Student: The target is a DUF3892 domain-containing protein from Sphingobacteriaceae, possibly a single domain of it: MASYQVFCITKPNANSSHEHITHIGYYDAKTKVIIPVQAAIRRIDANPSEFYVQVGGEKAYVTVVRTKDHAPYIKTIPDGTKRDNLLSLERC

The starting antibody Fv, numbered sequentially along each chain, is: VH: QVQLVQSGAEVKKPGSSVKVSCKASGYTLTDFVMHWVRQAPGQGLEWIGYIRPEVGVTEYNQKFKDKATITADESTNTAYMELSSLRSEDTAVYYCARGTTFFDYWGQGTLVTVSS VL: DIQMTQSPSTLSASVGDRVTITCSASSSIDKVHWYQQKPGKAPKLLIYTTNKLQSGVPARFSGSGSGTEFTLTISSLQPDDFATYYCHQKSNSTATFGQGTKVEVK

Co-folded model of the target and the binder:
Amino acid sequence: MASYQVFCITKPNANSSHEHITHIGYYDAKTKVIIPVQAAIRRIDANPSEFYVQVGGEKAYVTVVRTKDHAPYIKTIPDGTKRDNLLSLERC
Amino acid sequence: QVQLVQSGAEVKKPGSSVKVSCKASGYTLTDFVMHWVRQAPGQGLEWIGYIRPEVGVTEYNQKFKDKATITADESTNTAYMELSSLRSEDTAVYYCARGTTFFDYWGQGTLVTVSS
Amino acid sequence: DIQMTQSPSTLSASVGDRVTITCSASSSIDKVHWYQQKPGKAPKLLIYTTNKLQSGVPARFSGSGSGTEFTLTISSLQPDDFATYYCHQKSNSTATFGQGTKVEVK
Repeated sequence: MASYQVFCITKPNANSSHEHITHIGYYDAKTKVIIPVQAAIRRIDANPSEFYVQVGGEKAYVTVVRTKDHAPYIKTIPDGTKRDNLLSLERC
Repeated sequence: QVQLVQSGAEVKKPGSSVKVSCKASGYTLTDFVMHWVRQAPGQGLEWIGYIRPEVGVTEYNQKFKDKATITADESTNTAYMELSSLRSEDTAVYYCARGTTFFDYWGQGTLVTVSS
Repeated sequence: DIQMTQSPSTLSASVGDRVTITCSASSSIDKVHWYQQKPGKAPKLLIYTTNKLQSGVPARFSGSGSGTEFTLTISSLQPDDFATYYCHQKSNSTATFGQGTKVEVK
């Protein structure tokens, strides 16, 4: 299974929550690729292991959160420490 | 039990080059970015550059772009930094540091002394 | 490039003192990281992502800030805390450190 490591995110403000992530960045070979969150969601739906973060320790796969009242957004699955690896990434 | 072990101290003449190694254990080198940082005697920390070993992408501080070359060897789980055209002002302790966004593990440092 | 300026450069303090170190960025940044370094040793991560405590670091250390101003606080200085402290930021393409703050015995 091919997986891409996300190394950066874009959001409006430093304190913005997951719902406000607009883009993610990864490398395809040596090419820096930045895609809108909607495109990332479509790829995660097709392949749940498409994107991961690894800030420390083990890989944390990026997943899609869907609720009735909000547009879909992305999040990492929290480990037992409740650390948010996705929001810790640098800005694209 | 993540550990970064660097090669030993070097004494070099001006104009020569040096290659410092940083062997990683307790994790797979290609999972993280590897940075290099220097500290001249009595001075602060100065970022040199990094490699993303998974993809072979490097970035350098503009100050070091013509001085340093950062590489990685996946088969030996080892990162390298080569410094060329050494001058006395290159005398410093050189550290490797693991990180994606912040540096959670550091090597012990390698003293490079450049003297005539 | 974003320059990071720490203040003070040196501070003298006694065990039990509350110590505050400031890091100022030349333009707005999202987050800073803080490191402790003792003579002859490699730096050690204390605080990551502005206010998150690294595993094994005592709770007397804390961080805060946003925009261009960030602080590291030691609520009650202990003998083990006499060291030099560095702030650090990484943006899209470059990383920079502050010049360091030496905390020494009064």

Where does it sit?

Tutor: The heavy-chain loops meet target F7 and Y27, both on strands, and the loop around target Q54, V55 and G56. The light-chain loops reach target A14 and the tail from L89 to R91. All structures and outcomes here are model predictions, untested by experiment.

Student: What does heavy-chain T100N, in CDR-H3, do?

Tutor: It is predicted to bind better and becomes the baseline. Threonine hydrogen-bonds to the backbone of target Q54. Asparagine keeps that bond and adds one to target Q5, probably because its amide reaches farther and can both donate and accept.

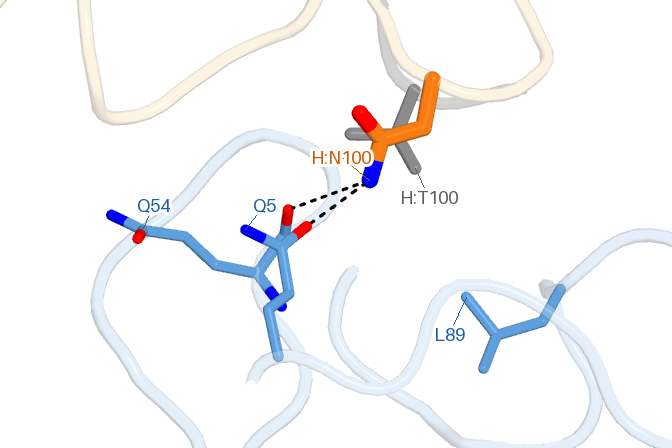
Heavy-chain T100N beside target Q5, Q54 and L89, with the old side chain gray, the new one orange and target residues blue. Each close-up shows one of several predicted models, with close polar atoms joined by dashes; a bond that most other predictions lack is treated as absent in the text.

Student: And heavy-chain D31L/F32Y/N100G, across CDR-H1 and CDR-H3?

Tutor: This is predicted to bind much worse, so the baseline stays. Heavy-chain D31 grazes target Q5 and Q54, F32 lies against target Q54 to G56, and N100 supplies hydrogen bonds. The variant cannot be placed reliably, so its contacts are unknown. Losing the amide may matter, but no change is isolated.

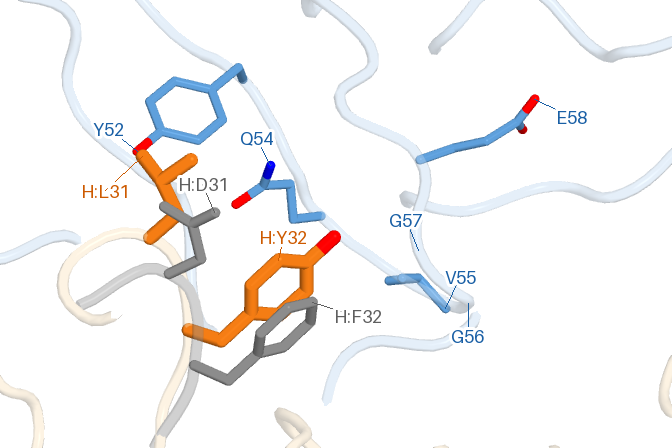
Heavy-chain F32Y and D31L near target Y52 and Q54 to E58.

Student: What about heavy-chain D104S, in CDR-H3?

Tutor: It is predicted to be deleterious and is dropped. Aspartate lightly touches target V55, G56 and R83, whereas serine makes no lasting contact. Heavy-chain F102 and light-chain Y48 also lose target R83. The negative charge may help hold that arginine nearby.

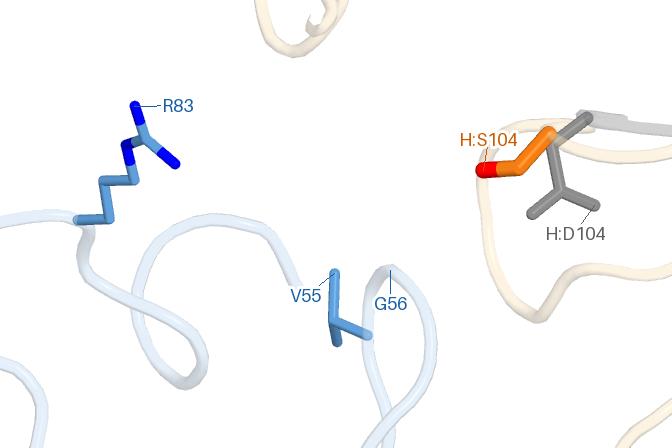
Heavy-chain D104S with target V55, G56 and R83.

Student: How does heavy-chain F32W fare in CDR-H1?

Tutor: It is predicted to bind worse, so phenylalanine stays. Tryptophan keeps target Q54 to G56 and adds G57. Light-chain Y48 and S93 gain hydrogen bonds to target R83 and E90, respectively, while heavy-chain F102 loses R83. These contacts do not readily explain the decline.

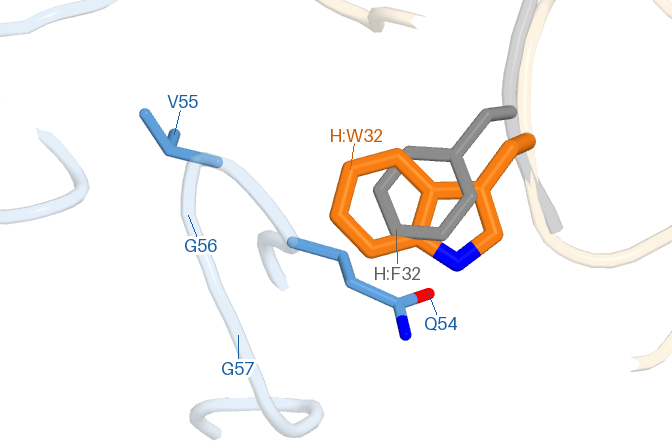
Heavy-chain F32W with target Q54, V55, G56 and G57.

Student: And heavy-chain D104T?

Tutor: This step is predicted to be deleterious and is not kept. Threonine only brushes target G56. Heavy-chain F32 loses target V55 and G56, and F102 loses R83, although light-chain K31 gains a hydrogen bond to the target L87 backbone. As with serine, a hydroxyl seems a poor substitute for the carboxylate.

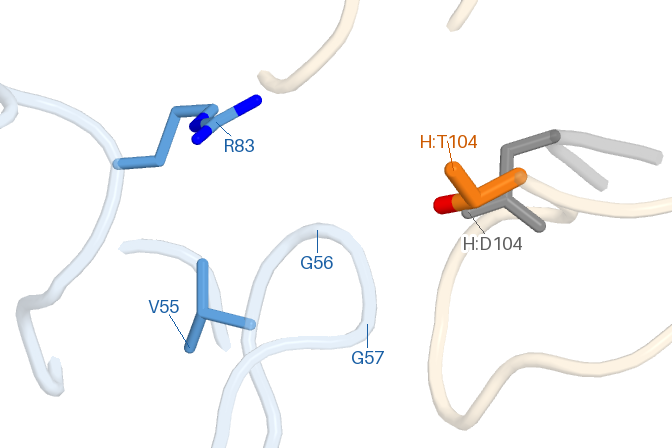
Heavy-chain D104T near target V55, G56, G57 and R83.

Student: What happens with heavy-chain D31E/V55G/R98K, one change in each CDR?

Tutor: The design is predicted to bind much worse, and we keep the baseline. Heavy-chain E31 gains hydrogen bonds to target Q5 and Q54. However, glycine trades valine's packing against target Y27 and A29 for glancing contact with A29 and K30, and lysine loses arginine's light touch on target G56. Packing against target R83 also fades. Any of these losses could contribute.

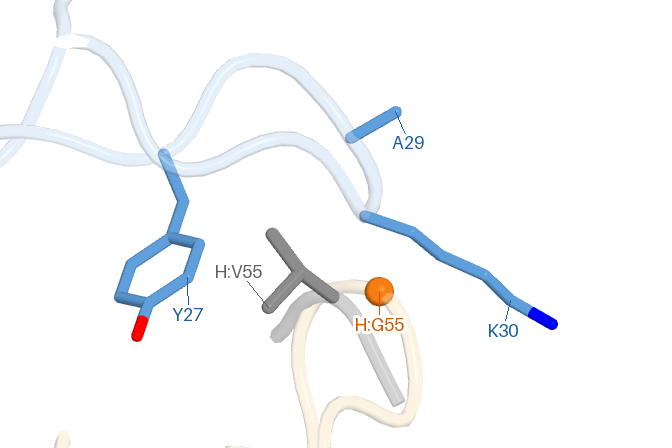
Heavy-chain V55G beside target Y27, A29 and K30.

Student: What about heavy-chain T101V, in CDR-H3?

Tutor: It is predicted to be beneficial and joins the baseline. Threonine rests against target L89, while valine also reaches target V55 and S88. Replacing a hydroxyl with a methyl keeps the shape and probably suits these largely nonpolar neighbors. Heavy-chain F32 loses target V55 and F102 loses R83, so neither contact appears essential.

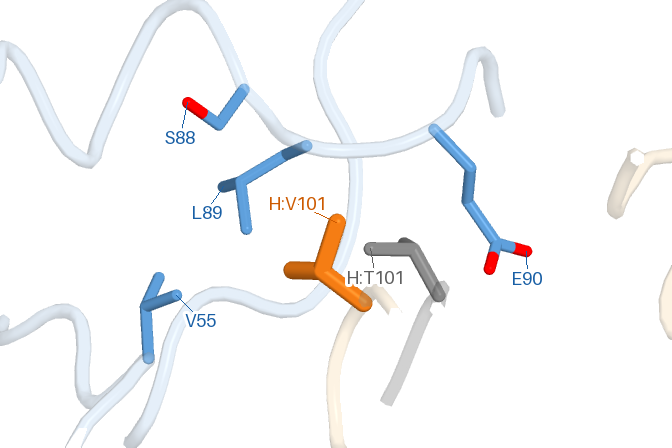
Heavy-chain T101V among target V55, S88, L89 and E90.

Student: And light-chain K31R/Q54W/N92I, spread over the three light-chain CDRs?

Tutor: Together they are predicted to bind better, and all are carried forward. Light-chain R31 keeps lysine's hydrogen bond to the target L89 backbone, but loses packing with S88 and sits near the like charge of target K11. The other two positions previously made no consistent contact. Now light-chain W54 grazes target G56, and I92 nestles against target F7 and C92. That hydrophobic contact is a plausible benefit, but credit belongs to the set.

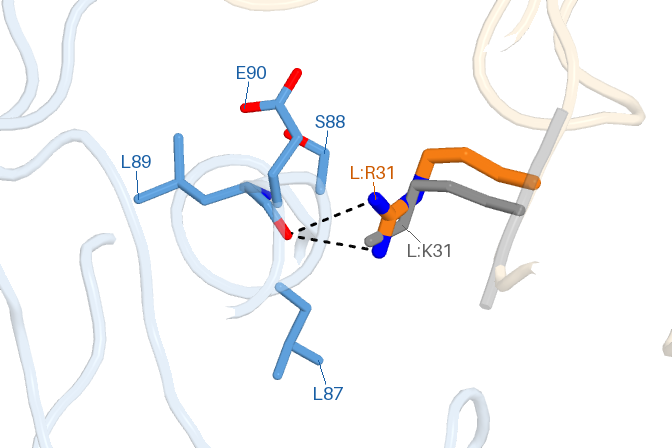
Light-chain K31R alongside target L87, S88, L89 and E90.

Student: What does heavy-chain R98I do, at the base of CDR-H3?

Tutor: It is predicted to bind much worse and is discarded. Arginine only skims target G56 and G57, and isoleucine loses both. So little contact hardly explains so large an effect. Arginine here often supports CDR-H3 by pairing with an aspartate such as heavy-chain D104, which might also explain why replacing that aspartate hurts.

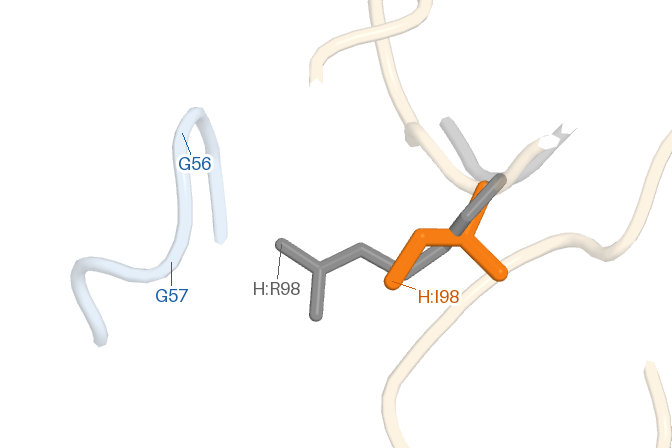
Heavy-chain R98I near target G56 and G57.

Student: And light-chain T94S, in CDR-L3?

Tutor: The change is predicted to be neutral, and threonine stays. Neither residue maintains contact with the target, so removing a methyl presumably costs little.

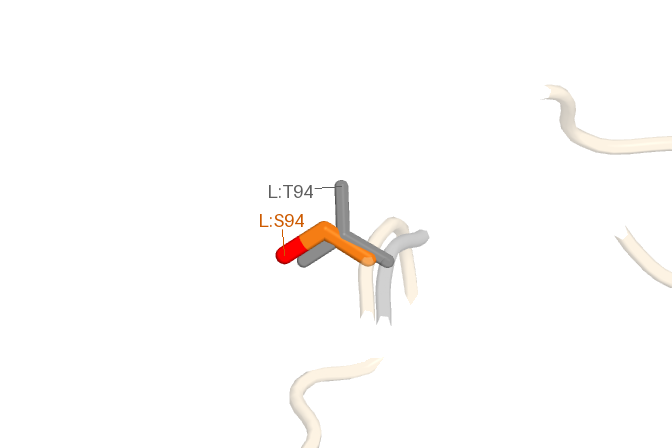
Light-chain T94S, with no target residue close enough to be drawn.

Student: How about heavy-chain V55F, in CDR-H2?

Tutor: It is predicted to bind about as well, leaving the baseline unchanged. Phenylalanine keeps valine's contacts with target Y27 and A29 and adds K30. There seems to be room for a ring, but no clear reward.

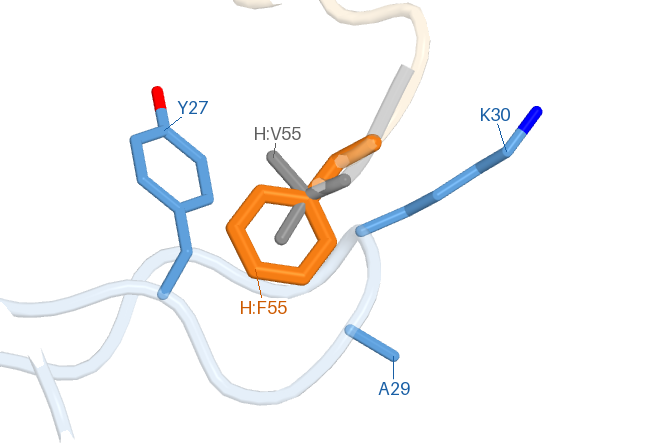
Heavy-chain V55F against target Y27, A29 and K30.

Student: What about heavy-chain F32L with light-chain W54Q/I92S?

Tutor: That combination is predicted to bind worse and is set aside. Heavy-chain L32 keeps target Q54 but loses G57, and light-chain Q54 loses the touch on target G56. Light-chain S92 gives up target F7 and C92 for contact with E90, including a hydrogen bond from its own backbone. Reduced nonpolar packing may be the cost, though the changes cannot be separated.

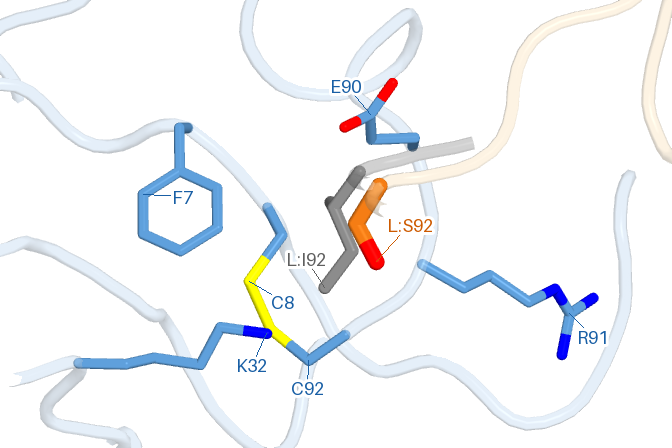
Light-chain I92S with target F7, C8, K32, E90, R91 and C92.

Student: And heavy-chain D31N/R52H/N100G?

Tutor: These are predicted to be strongly deleterious, so none is kept. In the baseline, heavy-chain D31 is peripheral, R52 in CDR-H2 lies against target F7 and Y27, and N100 bonds to target Q5 and Q54. No trustworthy arrangement emerges for the variant. Both designs with N100G behave this way, which casts suspicion on it, but both also change heavy-chain D31 and another residue.

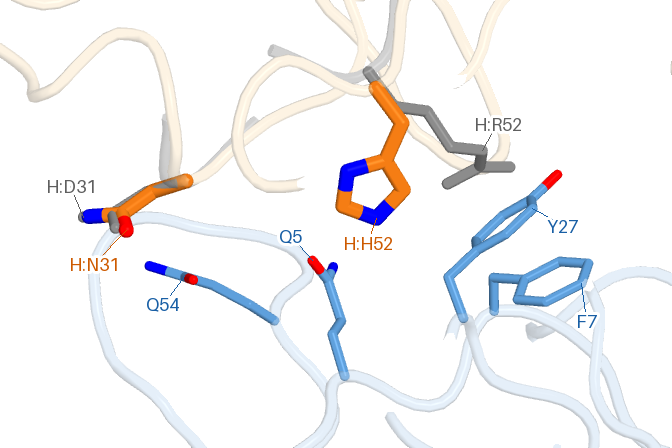
Heavy-chain R52H and D31N near target Q5, F7, Y27 and Q54.

Student: What comes of heavy-chain F32H/V55H/R98T?

Tutor: It is predicted to bind worse, and the baseline stands. Heavy-chain H32 keeps target Q54 but loses G57, H55 retains target Y27 and A29, and T98 loses the target glycines. Gains elsewhere, including a hydrogen bond from the heavy-chain D31 backbone to target Q5, do not compensate. Given R98I, losing the arginine is a reasonable suspect.

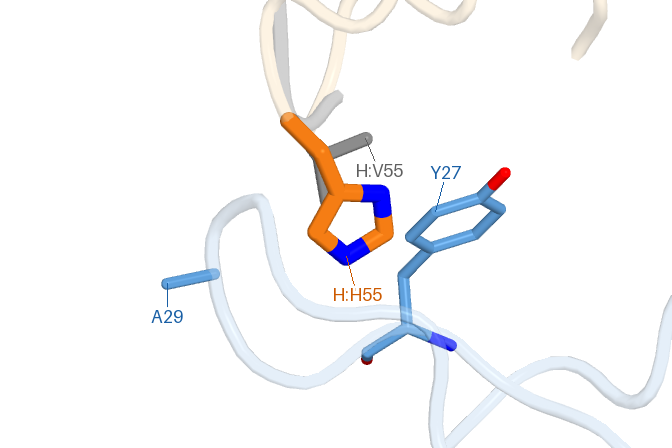
Heavy-chain V55H beside target Y27 and A29.

Student: And heavy-chain V55I with light-chain D30N/R31Y, the latter two in CDR-L1?

Tutor: The result is predicted to bind much worse and is not carried forward. Heavy-chain I55 keeps valine's contacts. Light-chain N30 still meets target A14 but loses the salt bridge to R91. Light-chain Y31 swaps the bond to the target L89 backbone for bonds to K11 and the L87 backbone, and leans on A14 and S88. The lost salt bridge may outweigh these and other new contacts, though it is not tested alone.

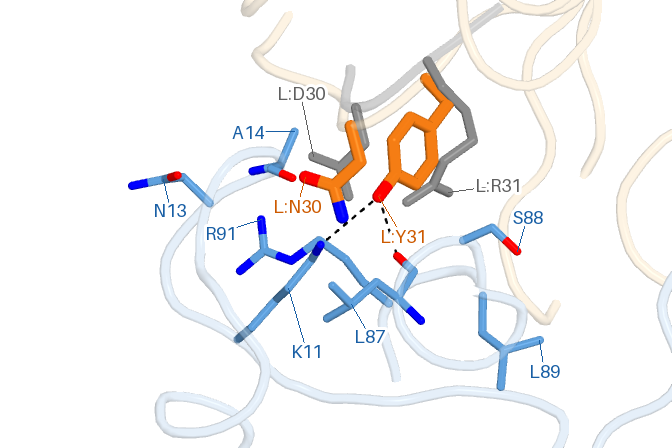
Light-chain R31Y and D30N near target K11, N13, A14, L87 to L89 and R91.

Student: What about light-chain K90Y, in CDR-L3?

Tutor: It is predicted to be deleterious, so lysine stays. Lysine forms a salt bridge with target E90, which tyrosine merely brushes. Heavy-chain R52 picks up a bridge to E90 and light-chain R31 gains bonds to the target backbone, but light-chain I92 loses target F7. The original charge pair probably suits this spot better.

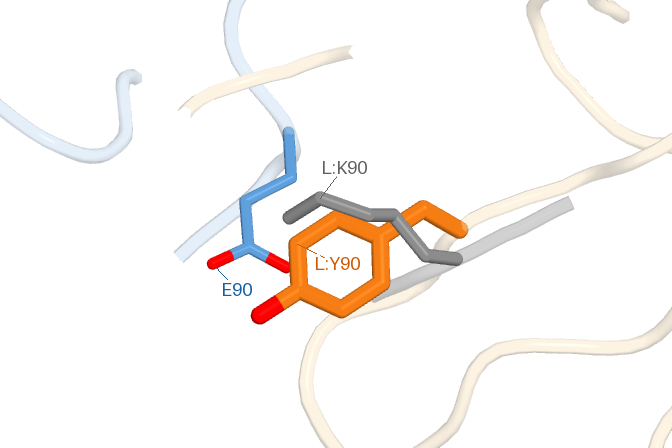
Light-chain K90Y next to target E90.

Student: Which design comes out best overall?

Tutor: The one with heavy-chain T100N/T101V and light-chain K31R/Q54W/N92I. It is predicted to bind much better than the start, with a confidently modelled interface. Its sequence is: VH: QVQLVQSGAEVKKPGSSVKVSCKASGYTLTDFVMHWVRQAPGQGLEWIGYIRPEVGVTEYNQKFKDKATITADESTNTAYMELSSLRSEDTAVYYCARGNVFFDYWGQGTLVTVSS VL: DIQMTQSPSTLSASVGDRVTITCSASSSIDRVHWYQQKPGKAPKLLIYTTNKLWSGVPARFSGSGSGTEFTLTISSLQPDDFATYYCHQKSISTATFGQGTKVEVK

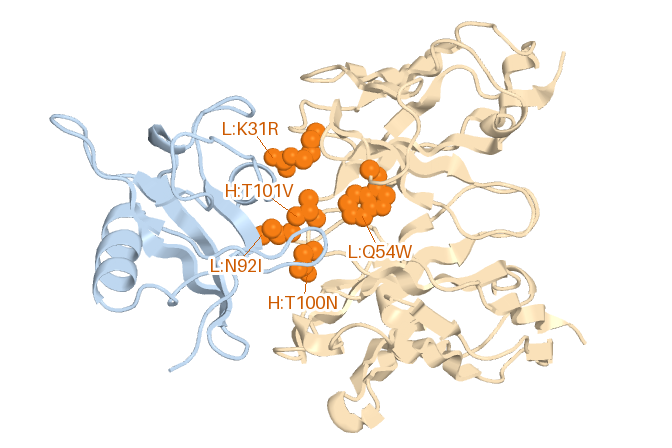
The whole final complex, with the target pale blue, the binder pale orange and side chains that differ from the start as orange spheres.

Student: So what does this target want from a binder?

Tutor: In CDR-H3, the predictions favor an amide at heavy-chain 100, bonding to target Q5 and the Q54 backbone, and a small hydrophobic residue at 101 against target V55. Heavy-chain F32 and F102 flank the same target loop, while heavy-chain R52, V55 and V57 cover target Y27, with valine or phenylalanine acceptable at 55.

On the other side, they favor complementary charges: light-chain D30 for target R91, and light-chain K90 for target E90. Light-chain R31 bonds to the target L89 backbone and I92 covers target F7 and C92, though they and light-chain W54 are supported only as a group.

The predictions argue against breaking those charge pairs, enlarging heavy-chain F32 to tryptophan and, less certainly, putting glycine at heavy-chain 100. They also favor keeping heavy-chain R98 and D104, which appear to matter despite hardly touching the target.